User: What chemical problem does this site on the Uma2 family endonuclease from Chloroflexota pose for a nanobody?

Advisor: It mixes charged side chains, exposed backbone and nonpolar patches. A binder has to cover the nonpolar parts while replacing the hydrogen bonds that buried polar groups would otherwise make with water. All structures and binding changes here are computed predictions, not laboratory measurements.

User: Here are the sequences, numbered sequentially along each chain rather than by an antibody scheme.

Target: MVTLARSTVARPDARPGQSSPERLLVGRLRLDLSAFGIDPTAPDFAERFFKMANDNEPYTFEYSGNGELIVMPPAGWESNIGENETNADLAIWRRENGGYACSQNVQFQLPSGAVYIPDAAWITQERYDALRTGEYASTISGAPDFVVEVRSRTDRLAAGLAKMEEWMDGGSRLGWYINPYERRVHVFRAGREIEVLDDPETLTGEDVLPGFVLEVRRLVFARYDELNDNGD

Starting nanobody: EVQLVESGGGLVQPGGSLRLSCTASGMDSIGSVMGWYRQAPGNQRELAATIGSFGSTNYADSVKGRFTISRDKNTVYLQMNSLKPEDTAVYYCHLAANDYGSGYTFYWGQGTQVTVSS

Here is the predicted structure of the unmutated complex.
Amino acid sequence: MVTLARSTVARPDARPGQSSPERLLVGRLRLDLSAFGIDPTAPDFAERFFKMANDNEPYTFEYSGNGELIVMPPAGWESNIGENETNADLAIWRRENGGYACSQNVQFQLPSGAVYIPDAAWITQERYDALRTGEYASTISGAPDFVVEVRSRTDRLAAGLAKMEEWMDGGSRLGWYINPYERRVHVFRAGREIEVLDDPETLTGEDVLPGFVLEVRRLVFARYDELNDNGD
Amino acid sequence: EVQLVESGGGLVQPGGSLRLSCTASGMDSIGSVMGWYRQAPGNQRELAATIGSFGSTNYADSVKGRFTISRDKNTVYLQMNSLKPEDTAVYYCHLAANDYGSGYTFYWGQGTQVTVSS
């Protein structure tokens, strides 16, 4: 039962200034809860958040550093293309190089208390070993060492870049924001200015993922171009 | 070793301003969140403001619009305007540093007193 969705999703009759119901159903819902006194740094917040998220499938949930609850509908098949290609190559690379790679709904909690789910992520073998031998938690503490976010059709660019900044401020060493609709990648490197790549042929894991290469033009951008051609 | 050196506290009248600063030494600024927590007598320590090395900020509701946090590498500044008696507290510099492979390490300054009274 989706009790929250009934009270916050567009009603048939007139929410002046609200987007059409179809846009709300296919896009992210962002609720500014900063005035509600929620402390995301409380010791049990991530566990309570994980349980709330699990109780409300099929939606996924994030909590930003600025107190926004973000509700995401199930991903459409189109938005999955970049994520799938990235995760496939990362999983192959990880088999030979170690660490932990994830392509599932794995929650990470940042020092700010923010709870995010990356489109693809990797952590070092050392961190993975600590998780295996430590007290069980369903949420991983700290940003992944490598993080990827793929822009969906309905995402605002500014919001996606802000999320990447939170990842980097949480400790990620290398991050990719892949924007297939503009054939553009924002590369985030710890301690360096953001680099913007226009229609790059490849992306590399650099010193963070030695030898990792994603053929982003062929495997991602070209696939999205086919969709655009079909869609007018 | 990591050290946090705070400055800028003091006594001001209501409506006045103070600027706090804190410098972290002995660490790389990359992947860190710095800022200020405060503790009034009889209360728990609470967030005032934080800022990451890429510029993401977080403010307590009670200080939004009056406090502005900024950062230059390993030095963080808190500009406190329109101060109220309720802002009277010990302000602690805070650093959350990613230890890359060992998780997070949290550091606290010794605290600087801010007193707002006529």

What does S102L do in CDR3?

Advisor: It is expected to reduce affinity. The binder's Ser102 has no steady target contact, and the leucine variant cannot be placed reliably, so the contacts leave the loss unexplained.

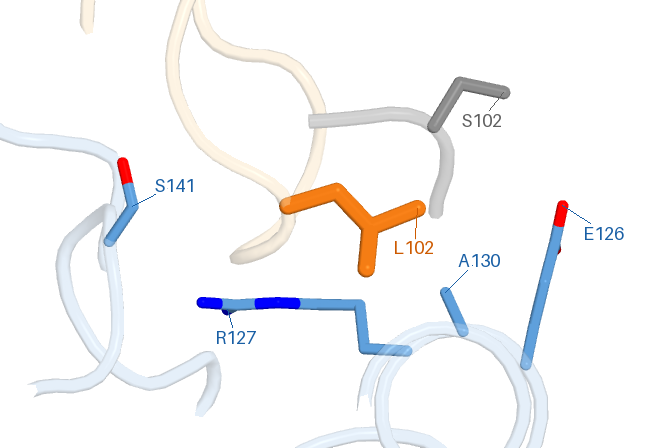
S102L laid onto the earlier pose near target Glu126, Arg127 and Ala130, with the old side chain gray, the new orange and target residues blue. Dashes in these pictures mark polar contacts in a single prediction; only those that persist from model to model count as bonds in the text.

User: And S53R, in CDR2?

Advisor: Predicted binding is weaker than for the start. The binder's Ser53 hydrogen-bonds to target Asp169 through both backbone and side chain. Arginine could in principle pair with that carboxylate, but the binding mode becomes uncertain, perhaps because a long side chain does not fit.

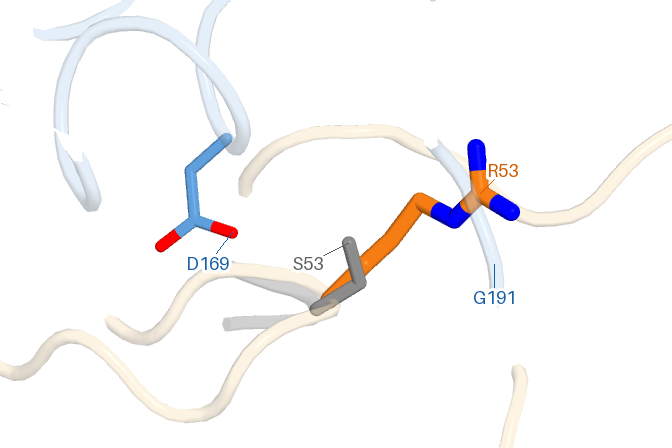
S53R with target Asp169 and Gly191.

User: What about V33H, in CDR1?

Advisor: It is predicted to be deleterious. The binder's Val33 only grazes target Asp169, and histidine yields no dependable complex. A larger, polar ring may be hard to accommodate there.

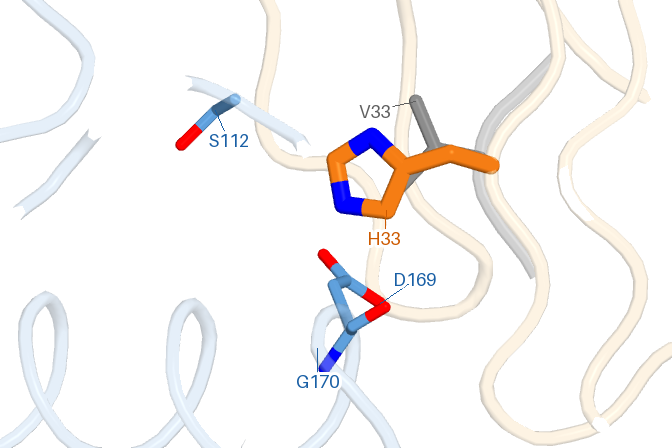
V33H laid onto the earlier pose near target Ser112, Asp169 and Gly170.

User: How does N58T fare in CDR2?

Advisor: Predicted affinity falls. The binder's Asn58 hydrogen-bonds to the backbone of Gly65 in a target loop. With threonine the placement is uncertain, and its shorter side chain plausibly cannot reach that partner.

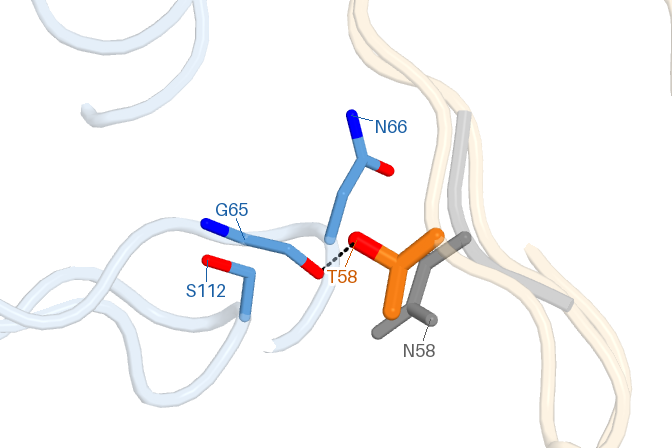
N58T with target Gly65, Asn66 and Ser112.

User: And S56G, in the same loop?

Advisor: This is expected to reduce affinity. The binder's Ser56 makes backbone and side-chain hydrogen bonds to target Asp169. Glycine removes the hydroxyl and adds flexibility, either of which could explain why no clear pose emerges.

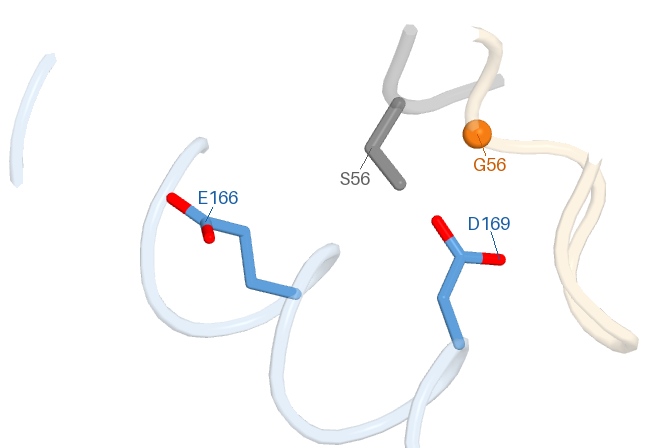
S56G with target Glu166 and Asp169.

User: What happens with G101N, in CDR3?

Advisor: Predicted affinity rises, making this the best design so far. The binder's Gly101 only brushes target Arg127, whereas asparagine rests against Glu126 on that helix and hydrogen-bonds to it. An amide is a natural donor for a carboxylate. The binder also gains a backbone hydrogen bond from Tyr100 to target Arg127, and its Ser56 and Asn58 settle against target Glu165 and Gly65, respectively.

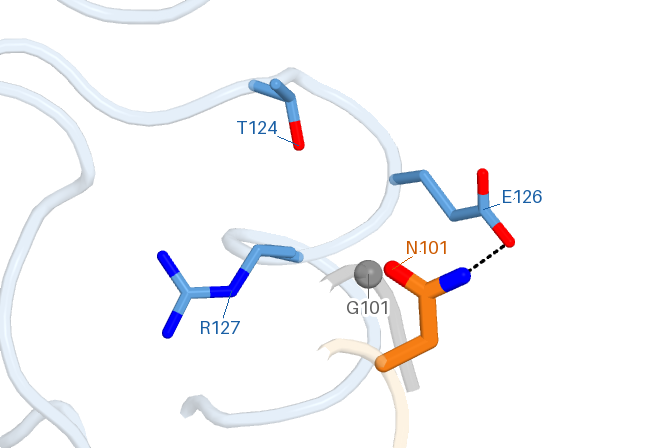
G101N with target Thr124, Glu126 and Arg127.

User: With Asn101 kept, what does A96K do at the base of CDR3?

Advisor: Predicted binding is much weaker. The binder's Ala96 lies against target Pro111, a snug nonpolar contact. The lysine variant has no reliable pose, and there is probably too little room for it.

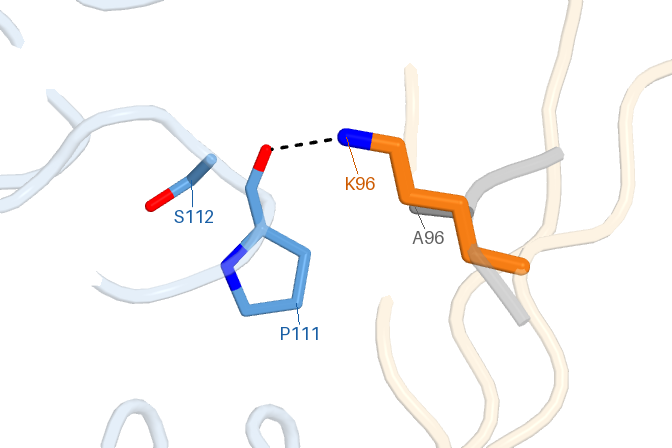
A96K with target Pro111 and Ser112.

User: And Y100E, further along CDR3?

Advisor: It is predicted to be strongly deleterious. The binder's Tyr100 lies against target Arg127 and Asp145, hydrogen-bonding to the first through its backbone and to the second through its side chain. Glutamate leaves the complex ill defined. Losing the ring's broad surface is a likely cause, and a negative charge near Asp145 may add to it.

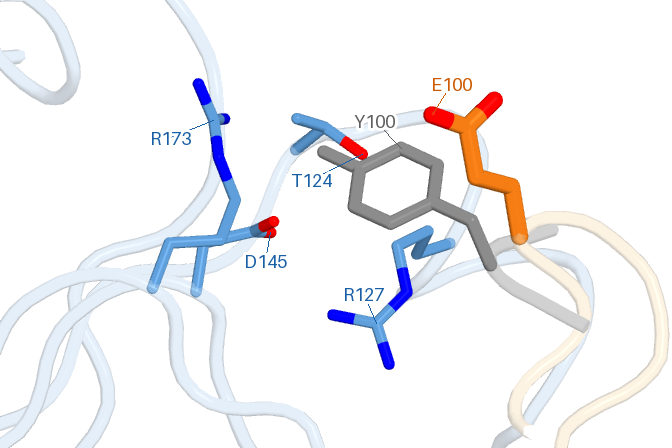
Y100E with target Thr124, Arg127, Asp145 and Arg173.

User: What about G52L, in CDR2?

Advisor: Predicted affinity falls sharply. The binder's Gly52 makes only glancing contact with target Asp169, and leucine gives no trustworthy placement. Having no side chain may be what lets this loop approach the helix.

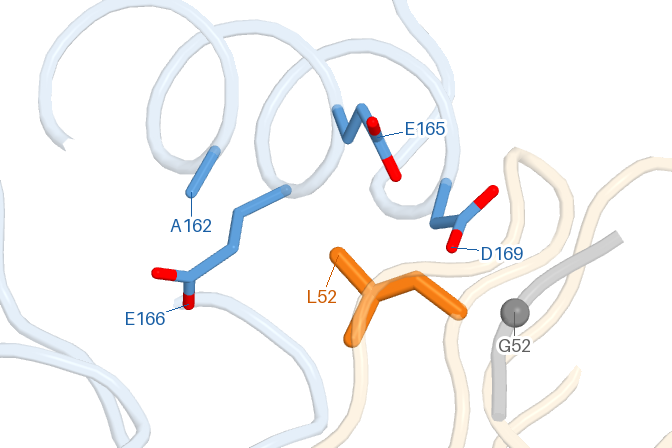
G52L with target Ala162, Glu165, Glu166 and Asp169.

User: How does S53Y compare?

Advisor: It is expected to reduce affinity greatly. In the best design so far, the binder's Ser53 bonds to target Asp169 through its backbone. Tyrosine, like arginine, leaves the pose unresolved, suggesting that bulk disturbs this close approach whether charged or not.

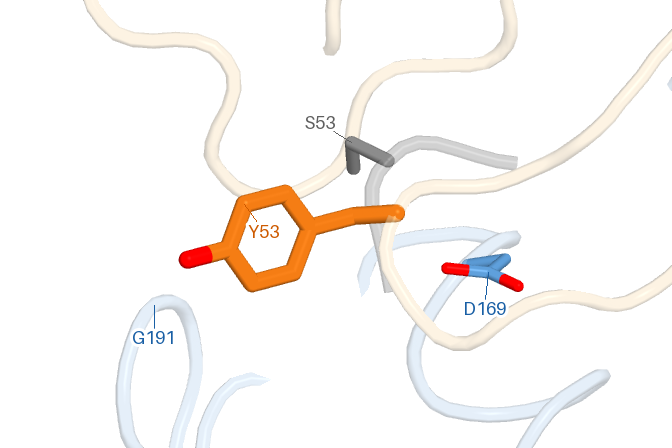
S53Y with target Asp169 and Gly191.

User: What does N98S do in CDR3?

Advisor: It is expected to enhance affinity greatly, and joins G101N in the best design so far. Asparagine and serine both hydrogen-bond to the backbone of target Gly170, so the differences lie elsewhere. The binder's Ile30 now meets target Gly171, its Val33 meets target Ser112, and its Tyr100 trades target Asp145 for a hydrogen bond to Thr124. Binder Tyr104 loses contact with target Gly142. The shorter side chain may let the loops seat better while keeping the same bond.

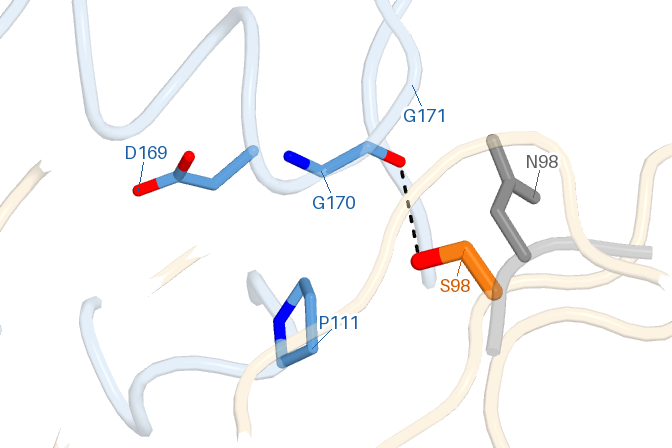
N98S with target Pro111, Asp169, Gly170 and Gly171.

User: On that background, what about Y100S?

Advisor: Predicted binding is far weaker. The binder's Tyr100 hydrogen-bonds to target Thr124 and both bonds to and leans on Arg127, whereas serine merely skims Arg127. Binder Ile30 and Val33 also lose packing, despite new hydrogen bonds elsewhere. Together with the glutamate result, this suggests that the ring's size and reach matter, and a hydroxyl alone is insufficient.

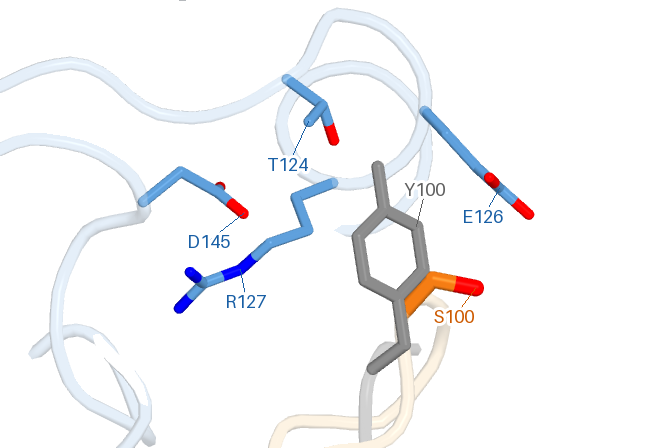
Y100S with target Thr124, Glu126, Arg127 and Asp145.

User: And A96L?

Advisor: Predicted affinity drops steeply. Leucine still touches target Pro111, as alanine does, but the binder's Val33 loses target Ser112. At target Asp169, binder Phe54 loses its packing and Gly55 its backbone bond, although Ser53 gains a hydrogen bond. Since lysine also fares poorly, size seems to be the problem, with a larger side chain perhaps propping the surfaces apart.

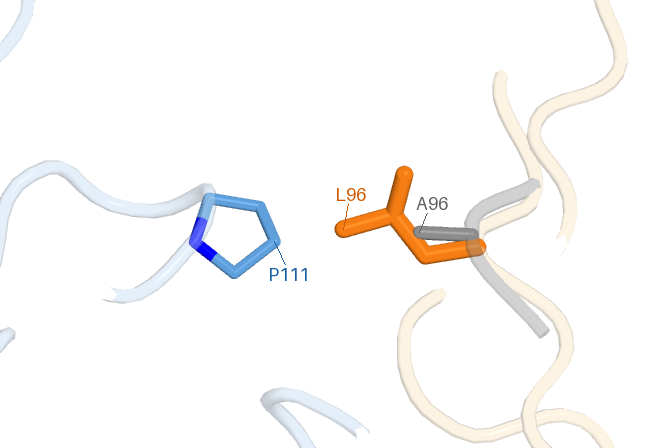
A96L beside target Pro111, with the old binder laid onto the new pose.

User: What happens with G55N, in CDR2?

Advisor: It is predicted to be deleterious. The binder's Gly55 bonds through its backbone to target Asp169, while asparagine only grazes target Glu165. Binder Ser32 and Phe54 lose their backbone bonds to Asp169 too, and new contacts from Val33, Ser53 and Ser98 apparently do not compensate. Glycine may permit a turn that aims several backbone groups at this one residue.

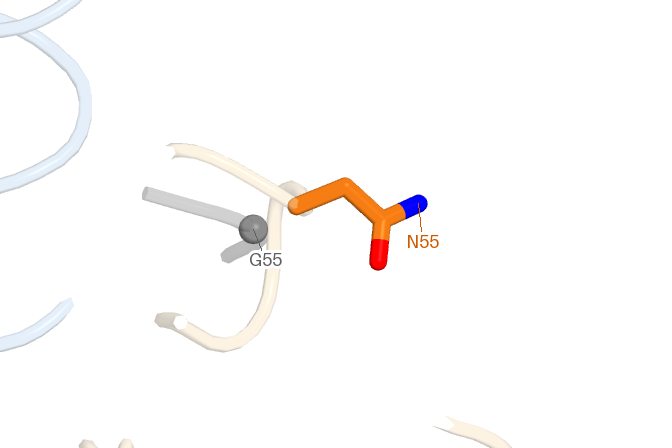
Close-up of G55N, with no target residue near enough to be drawn.

User: How about Y104T, in CDR3?

Advisor: Predicted binding is stronger, so Thr104 is carried forward with Ser98 and Asn101. The binder's Tyr104 hydrogen-bonds to target Gln109 and spreads across Gln109, Leu110, Pro111 and Ser141. Threonine keeps just the Pro111 packing and makes a backbone hydrogen bond to Ser141. Binder Trp108 gains contact with target Thr41, while binder Ser98 loses its bond to target Gly170. The smaller residue may let the backbone approach the target's strand, though the contacts do not settle why the trade pays.

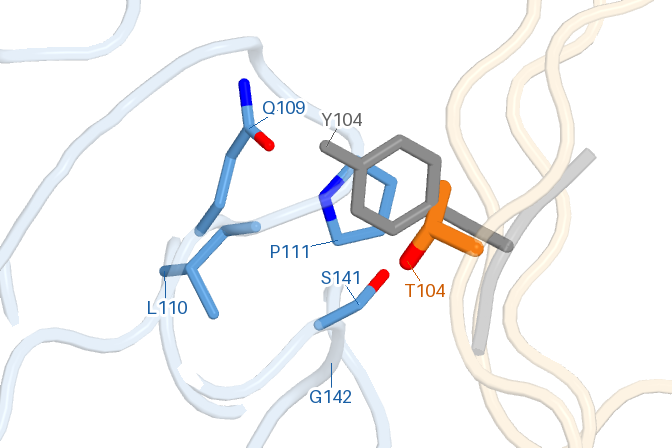
Y104T with target Gln109, Leu110, Pro111, Ser141 and Gly142.

User: What does G31D do in CDR1?

Advisor: It is expected to reduce affinity substantially. The binder's Gly31 lightly touches target Asp169, Gly170 and Gly171 at the end of a helix. Aspartate produces no credible pose, possibly through crowding, with repulsion from Asp169 as an added cost.

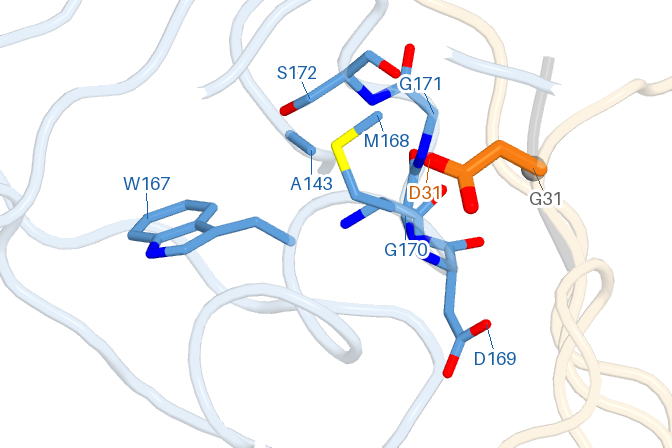
G31D laid onto the earlier pose near target Met168, Asp169, Gly170 and Gly171.

User: And G31K?

Advisor: Predicted affinity falls markedly. The pose shifts, and lysine makes only faint contact with target Met168, Asp169, Ser172 and Ala190. The binder's Ile30 loses target Gly171, and its Ser32 and Phe54 lose backbone bonds to target Asp169, despite some gains elsewhere. Both charges fare badly, which points to a need for glycine's small size or flexibility.

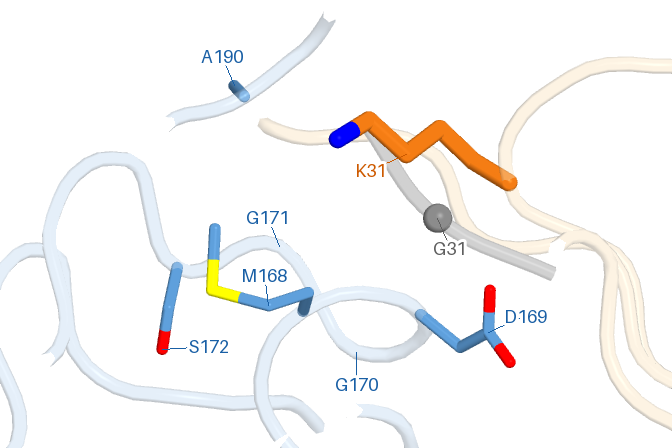
G31K with target Met168, Asp169, Ser172 and Ala190.

User: Which design comes out best overall?

Advisor: The one carrying N98S/G101N/Y104T, all in CDR3. Its predicted binding is much stronger than the start's, and its interface is modelled with confidence.

Final nanobody: EVQLVESGGGLVQPGGSLRLSCTASGMDSIGSVMGWYRQAPGNQRELAATIGSFGSTNYADSVKGRFTISRDKNTVYLQMNSLKPEDTAVYYCHLAASDYNSGTTFYWGQGTQVTVSS

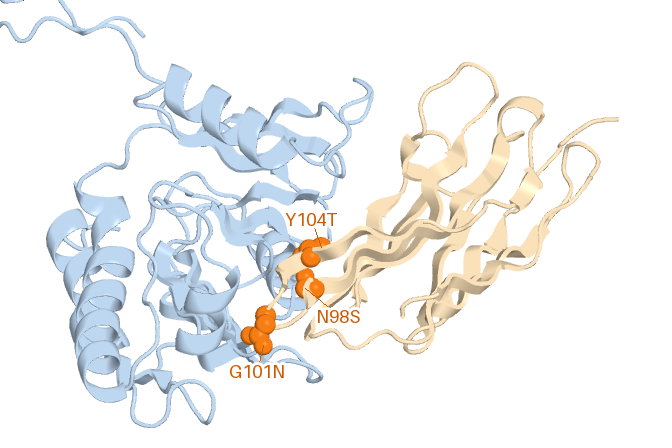
The final complex, with the target pale blue, the binder pale orange and side chains that differ from the start as orange spheres.

User: So what does this target want from a binder?

Advisor: The predictions favor surrounding target Asp169 with backbone hydrogen bonds, here from binder Ser32, Ser53, Phe54 and Gly55. That goes with glycine at binder positions 31, 52 and 55 and serine at 53 and 56. The binder's Phe54, never varied, covers a patch including target Met168, Phe188 and Ile194, while its Asn58 reaches the backbone of target Gly65.

Around target Pro111, they favor compact side chains: binder Val33, Ala96 and Thr104. Elsewhere in CDR3, they favor a short serine at 98, tyrosine at 100 to span target Thr124 and Arg127, and asparagine at 101 to bond with target Glu126.

They argue against adding bulk at binder positions 31, 33, 52, 53, 55 and 96, placing leucine at 102, or giving up the ring at 100. A positive charge near target Asp169 brings no predicted benefit in either position tried, so close fit appears to matter more here than opposite charge.